Minibinder variants against the Ras-GEF domain of LTE1

The target is the Ras-GEF domain of the guanine nucleotide exchange factor LTE1 from Kluyveromyces lactis.

Target sequence: DSKSVANQLTLIEKEILSEVDWKDLLDLTMSEQLPQFTSWLQLLVQNENLSGIDLAIARFNLTVDWIISEIVMTQDIRLRRNTIQRFIHIAEHCKELQNYNTLMEIILALNSIVVQKFTETWRLVEPGDLLTWETLKAIPSLEKNYSNIRQLIDEVEPLSGCIPFIVVYLSDLSLNIEKRTWIVHDEVLNYNKFQTNVQIVKNFVQKMQWSKFYNIDIDHELLSKCVYITSLSHDEINSIS

Starting binder sequence: MTYLEELKASRERIGELIIQAAELYAKATDEDDRIEIYIYWLELKDAYAEVDEAVKEQEAAEQ

Predicted structure:
Amino acid sequence: DSKSVANQLTLIEKEILSEVDWKDLLDLTMSEQLPQFTSWLQLLVQNENLSGIDLAIARFNLTVDWIISEIVMTQDIRLRRNTIQRFIHIAEHCKELQNYNTLMEIILALNSIVVQKFTETWRLVEPGDLLTWETLKAIPSLEKNYSNIRQLIDEVEPLSGCIPFIVVYLSDLSLNIEKRTWIVHDEVLNYNKFQTNVQIVKNFVQKMQWSKFYNIDIDHELLSKCVYITSLSHDEINSIS
Amino acid sequence: MTYLEELKASRERIGELIIQAAELYAKATDEDDRIEIYIYWLELKDAYAEVDEAVKEQEAAEQ
Repeated sequence: DSKSVANQLTLIEKEILSEVDWKDLLDLTMSEQLPQFTSWLQLLVQNENLSGIDLAIARFNLTVDWIISEIVMTQDIRLRRNTIQRFIHIAEHCKELQNYNTLMEIILALNSIVVQKFTETWRLVEPGDLLTWETLKAIPSLEKNYSNIRQLIDEVEPLSGCIPFIVVYLSDLSLNIEKRTWIVHDEVLNYNKFQTNVQIVKNFVQKMQWSKFYNIDIDHELLSKCVYITSLSHDEINSIS
Repeated sequence: MTYLEELKASRERIGELIIQAAELYAKATDEDDRIEIYIYWLELKDAYAEVDEAVKEQEAAEQ
């Protein structure tokens, strides 16, 4: 069921997060160079030394593509509707778990142009699930510098489990890089730039520590299915749109 | 003091601070302290590069 899937996805995100070094957040040359991977198994075999934040980003992108692929490959309109509703339920459970990384993967997949074009499928979504979706899709709004997702992160219950949405932290660090570092006439480091970076990294580290407090039982069969995901290539996805 | 001389003095001071930050990081055991010192050290390295580039540009303009 959707709760069980959300639980196993959260365990996977926790394990991937455990390999992230906060120093990697400060290496702003990463990730934009990663190719598309269409199979988790292929990624692991071909990239045994890919670790840290690059691995987390690669998993994120594959998971988005996996969700899109599951919907696009479902030919029967009622089965496709059921698949969309299942992902809405999984996203709702992820929000309750404070697993914001998986939550964002699902929201991005469902909001993709390819998925949104299935207007007849969306018309069949049950009203309750559609209301849930309307609430969830507002979360990644760019309004006021991602204020909705930042509020959720700020409201995380301490010591109750959390998977942070890494992209927000990377975005904050990237925006801060453009400020001057040294103020020559005053012979001082730009204090606002320094403090902003420190607070971003400390917040991330704190939320990473809270990932250790999940109390989730392993369902080995379901976990294996959630680990070894695949997707269509971007060319294949775009050809269907 | 000329602008070029100010830039060179700033570069030298930043270099000294980089060394001091590295020494502090080596001694630090608290993770919050290590985060602060590491970011400070990285930003000093960036500042050094900014000022060093400015020195080179000013030297070229004065030749």

All structures and changes in binding described here come from computation, not from experiment.

Problem 1. What do Y3F in the binder's first helix and E43F and A47G in its second do to the starting design?

Solution. Together they are predicted to strengthen binding greatly, and this variant becomes the template, the design on which further mutations are made. Binder Glu43 lies against target Leu189 and Phe194 and hydrogen-bonds to Asn197. Phe43 gives up that bond but also reaches target Thr181, Asn190 and Tyr191, and a ring plausibly suits this largely nonpolar patch better than a charge. Binder Phe3 gains contact with target Glu187, while Gly47 only grazes the surface that alanine touched. No mutation can be credited alone.

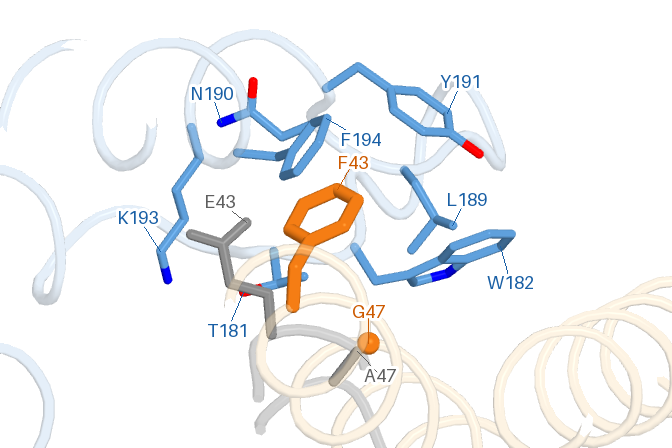
E43F and A47G near target Thr181, Trp182, Leu189, Tyr191 and Phe194, with old side chains gray, new ones orange and target residues blue. Throughout, dashed lines are the polar contacts of just the one model drawn; the description keeps to bonds found in a majority of the models.

Problem 2. How does the template respond to F3V, F43T and E50W?

Solution. Predicted binding is much weaker. Binder Thr43 keeps only target Leu189 from the ring's patch, and Val3 loses target Glu187. Binder Glu50 forms a salt bridge with target Arg180 and hydrogen bonds to Thr181 and the Trp182 backbone, all of which tryptophan forfeits. Lost packing and lost polar bonds probably both contribute.

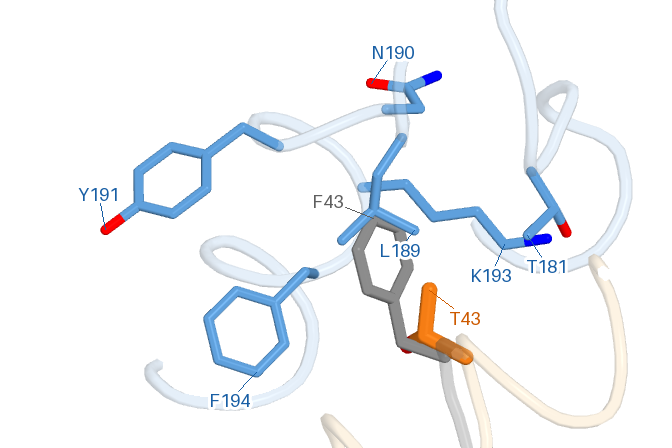
F43T beside target Leu189, Tyr191 and Phe194.

Problem 3. What follows from I14L in the first helix with Y38W and V51F in the second?

Solution. This set is expected to hurt badly. Binder Leu14 keeps target Trp182 but loses Leu189, and binder Trp38 keeps target Trp22 and Lys23 but loses Leu26. Binder position 51 shifts from target Trp182 to Val184 and Glu187. The new side chains are all hydrophobic, which suggests that shape matters as well.

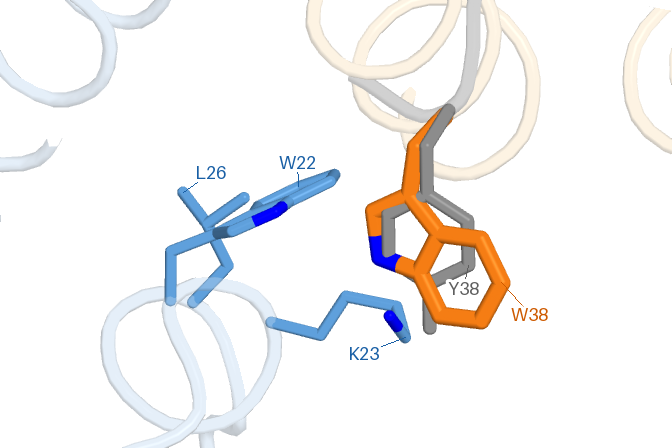
Y38W with target Trp22, Lys23 and Leu26.

Problem 4. Do Y25W, R34L and L44Y help or hurt?

Solution. They are predicted to weaken binding sharply. Binder Tyr25 hydrogen-bonds to target Lys23, whereas Trp25 hardly reaches it. Binder Leu34 removes a positive charge near that lysine and Tyr44 settles against target Leu189, both seemingly useful. Elsewhere, however, binder Ile14 loses target Trp182 and binder Glu53 loses a salt bridge to target Arg180. These losses may outweigh the gains.

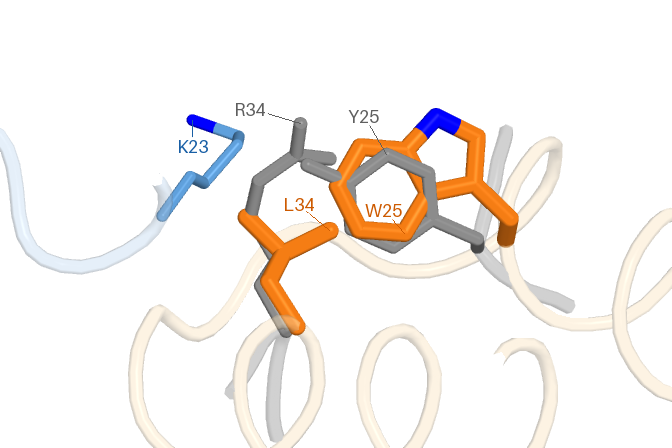
R34L and Y25W around target Lys23.

Problem 5. What is the effect of combining S10R, F43E and D46Q?

Solution. A large loss of binding is predicted. Binder Glu43 touches target Leu189, Lys193 and Phe194 but lacks the ring's contacts with Thr181, Asn190 and Tyr191. Binder position 10 leaves target Trp182 as arginine forms a salt bridge with Glu187, and binder Ile14 loses target Trp182 and Leu189. Binder Gln46 meets target Thr181 as aspartate does. The new polar bonds apparently cannot replace the packing.

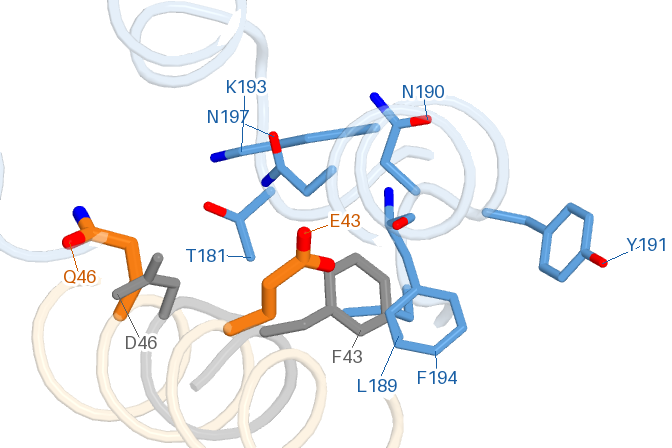
F43E and D46Q near target Thr181, Leu189, Lys193 and Phe194.

Problem 6. How does a trial of I14L, E31R and I35F fare?

Solution. It is expected to hurt severely, and the binder cannot be placed reliably, so its new contacts are unknown. In the template, Glu31 hydrogen-bonds to target Trp22, and Ile35 nestles among target Trp22, Val201, Lys202 and Val205. Charge reversal or a bulky ring could disturb this region, though I14L may also contribute.

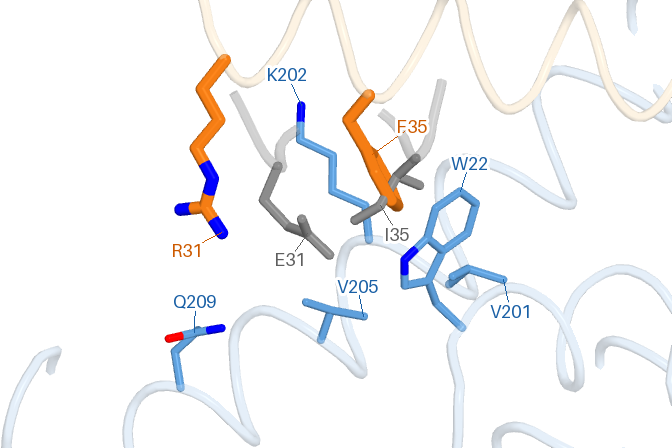
I35F and E31R with target Trp22, Val201, Lys202 and Val205.

Problem 7. What happens with I35D, Y40M and E50L, all in the second helix?

Solution. Binding is predicted to weaken greatly, and the binder's position is again uncertain. Judging from the template, Asp35 would bring a charge into a mostly hydrophobic site, and Leu50 could not make glutamate's polar bonds. Met40 also replaces a ring that rests on target Phe194. Any of these could be responsible.

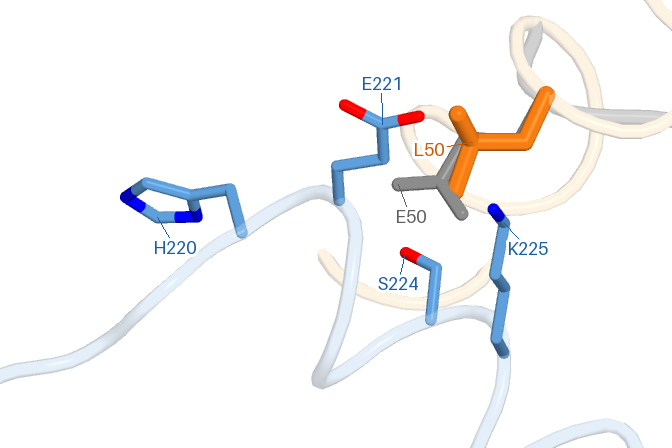
E50L, with the old binder superimposed on the new pose, near target His220, Glu221, Ser224 and Lys225.

Problem 8. What does S10N, in the first helix, do by itself?

Solution. It is expected to help slightly, and Asn10 joins the template. Both serine and asparagine lie against target Trp182, and the larger amide may cover the ring a little better. Binder Arg34 also no longer sits close to the like-charged target Lys23, but the contacts offer no firm explanation.

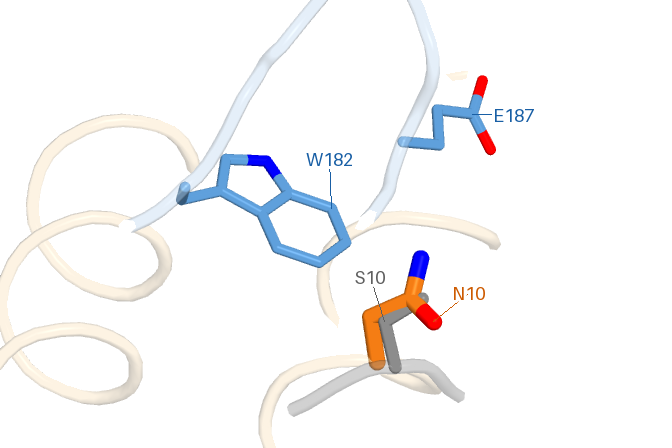
S10N beside target Trp182 and Glu187.

Problem 9. How do R34L, Y38D and E50Q in the second helix affect this template?

Solution. They are predicted to weaken binding. Binder Asp38 gains a salt bridge to target Lys23 but loses Leu26. Binder Gln50 retains hydrogen bonds to the target backbone, yet gives up the Arg180 salt bridge and the bond to the Thr181 side chain. Binder Leu34, like arginine, only brushes target Trp22. Nearby, binder Ile35 slips from target Val201 and Lys202, so the new charge pair seems too little compensation.

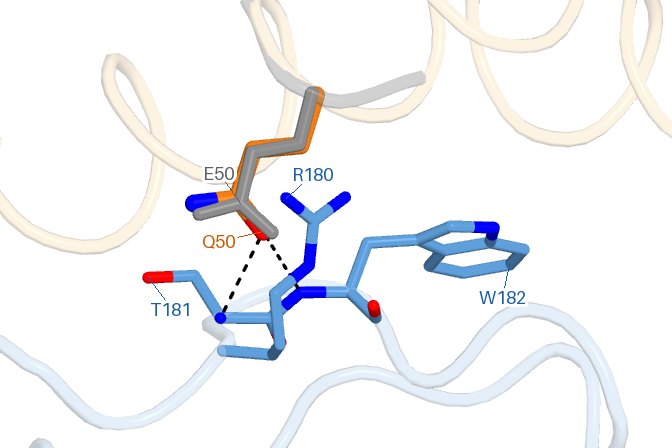
E50Q with target Arg180, Thr181 and Trp182.

Problem 10. What comes of making I35V, I39W and E50W together?

Solution. The combination is expected to hurt greatly, and it yields no trustworthy bound arrangement. In the template, Ile39 fits among target Leu26, Phe194, Asn197, Val198 and Val201, where tryptophan may be too large. Binder Val35 shortens another well-packed side chain and Trp50 removes the acid that pairs with target Arg180, so the cause cannot be isolated.

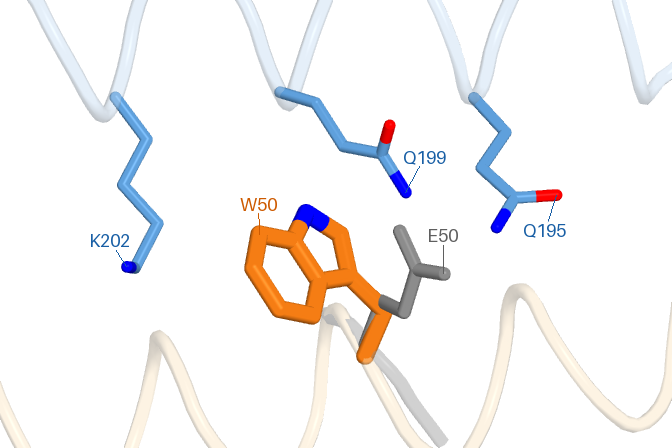
E50W, with the old binder superimposed on the new pose, near target Gln195, Gln199 and Lys202.

Problem 11. Does the single mutation N10A change predicted binding?

Solution. It is predicted to weaken binding slightly. Binder Ala10 still touches target Trp182, and contacts even appear elsewhere, including binder Leu7 with Trp182 and binder Tyr40 with target Tyr191. The contacts do not account for this small decline, and the template keeps Asn10.

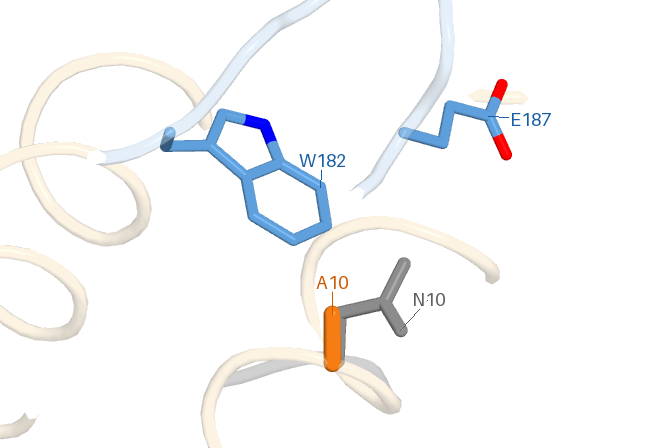
N10A beside target Trp182 and Glu187.

Problem 12. What do the aromatic mutations Y25W, Y38F and G47Y bring?

Solution. Much weaker binding is predicted. Binder Phe38 keeps tyrosine's partners, Trp25 meets target Trp22 and Lys23, and Tyr47 presses against target Thr181, Trp182 and Leu189. However, binder Asn10 and Ile14 both lose target Trp182. One possibility is that a large residue at binder position 47 crowds them away from that ring.

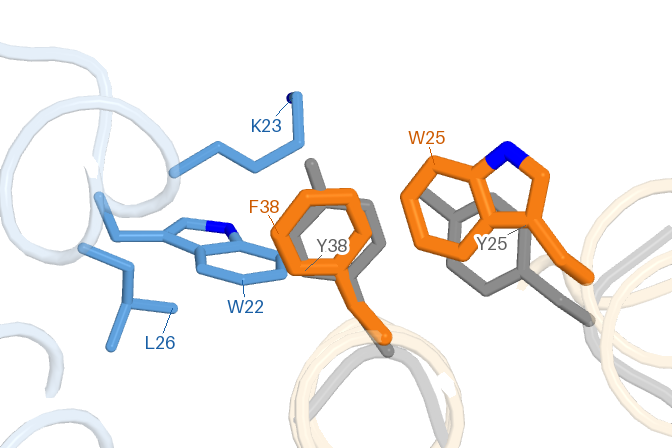
Y38F and Y25W near target Trp22, Lys23 and Leu26.

Problem 13. How do E6R and N10A in the first helix fare with E36T in the second?

Solution. They are predicted to strengthen binding slightly, and all three enter the template. Binder Glu6 sits near the like-charged target Glu187, whereas Arg6 forms a salt bridge with it. Binder Thr36 trades a salt bridge with target Lys202 for a hydrogen bond and touches Phe194 instead of Val198. Binder Ala10 stays on target Trp182. Since N10A alone is slightly unfavorable, the gain probably involves one or both of the other mutations.

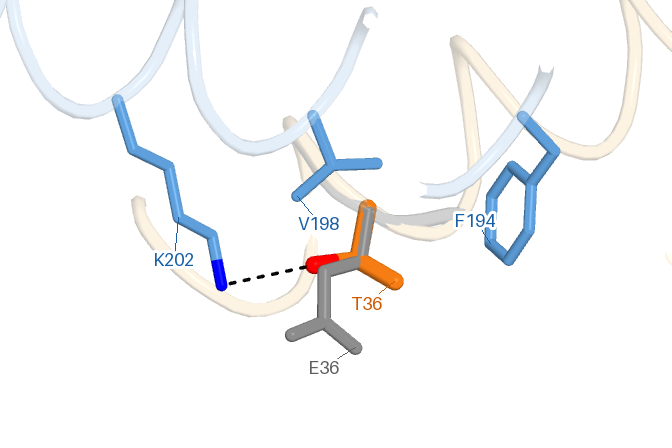
E36T with target Phe194, Val198 and Lys202.

Problem 14. What does F43D alone do to this template?

Solution. It is expected to hurt a great deal. Binder Asp43 keeps target Thr181 and Leu189 but loses Asn190, Tyr191 and Phe194, and binder Arg6 loses its salt bridge. This trial isolates position 43 and supports the inference that the site prefers a large nonpolar ring, consistent with the threonine and glutamate variants.

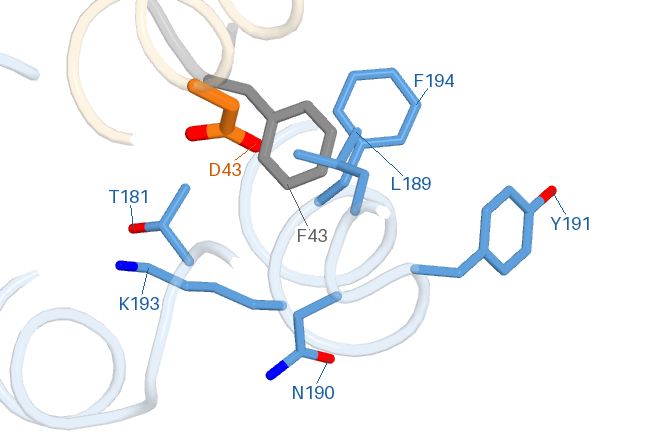
F43D among target Thr181, Leu189, Asn190, Tyr191 and Phe194.

The best design overall is the template from trial 13. It carries Y3F, E6R, S10A, E36T, E43F and A47G relative to the start and is predicted to bind far more strongly, with a confidently modelled interface.

Final binder sequence: MTFLERLKAARERIGELIIQAAELYAKATDEDDRITIYIYWLFLKDGYAEVDEAVKEQEAAEQ

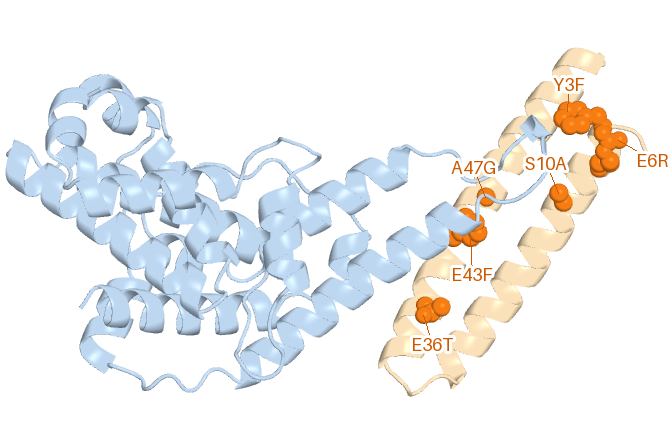
The whole final complex, with the target pale blue, the binder pale orange and side chains that differ from the start as orange spheres.

The predictions favor a second helix with a hydrophobic face: Phe43 against target Leu189, Tyr191 and Phe194, Ile35 and Ile39 around target Val201, and Tyr38 across target Trp22, Lys23 and Leu26. They also favor Glu50 bonding to the target loop at Arg180 and Thr181, and binder Leu7, Ile14, Val51 and a small residue at 10 gathered around target Trp182. Binder Arg6 opposite target Glu187 may add a little.

The clearest thing to avoid is a small or acidic residue at binder position 43. Designs with extra bulk at 35, 39, 47 or 51, aspartate at 35 or 38, or a replacement for Glu50 are also predicted to bind less well, although that evidence comes only from combined mutations.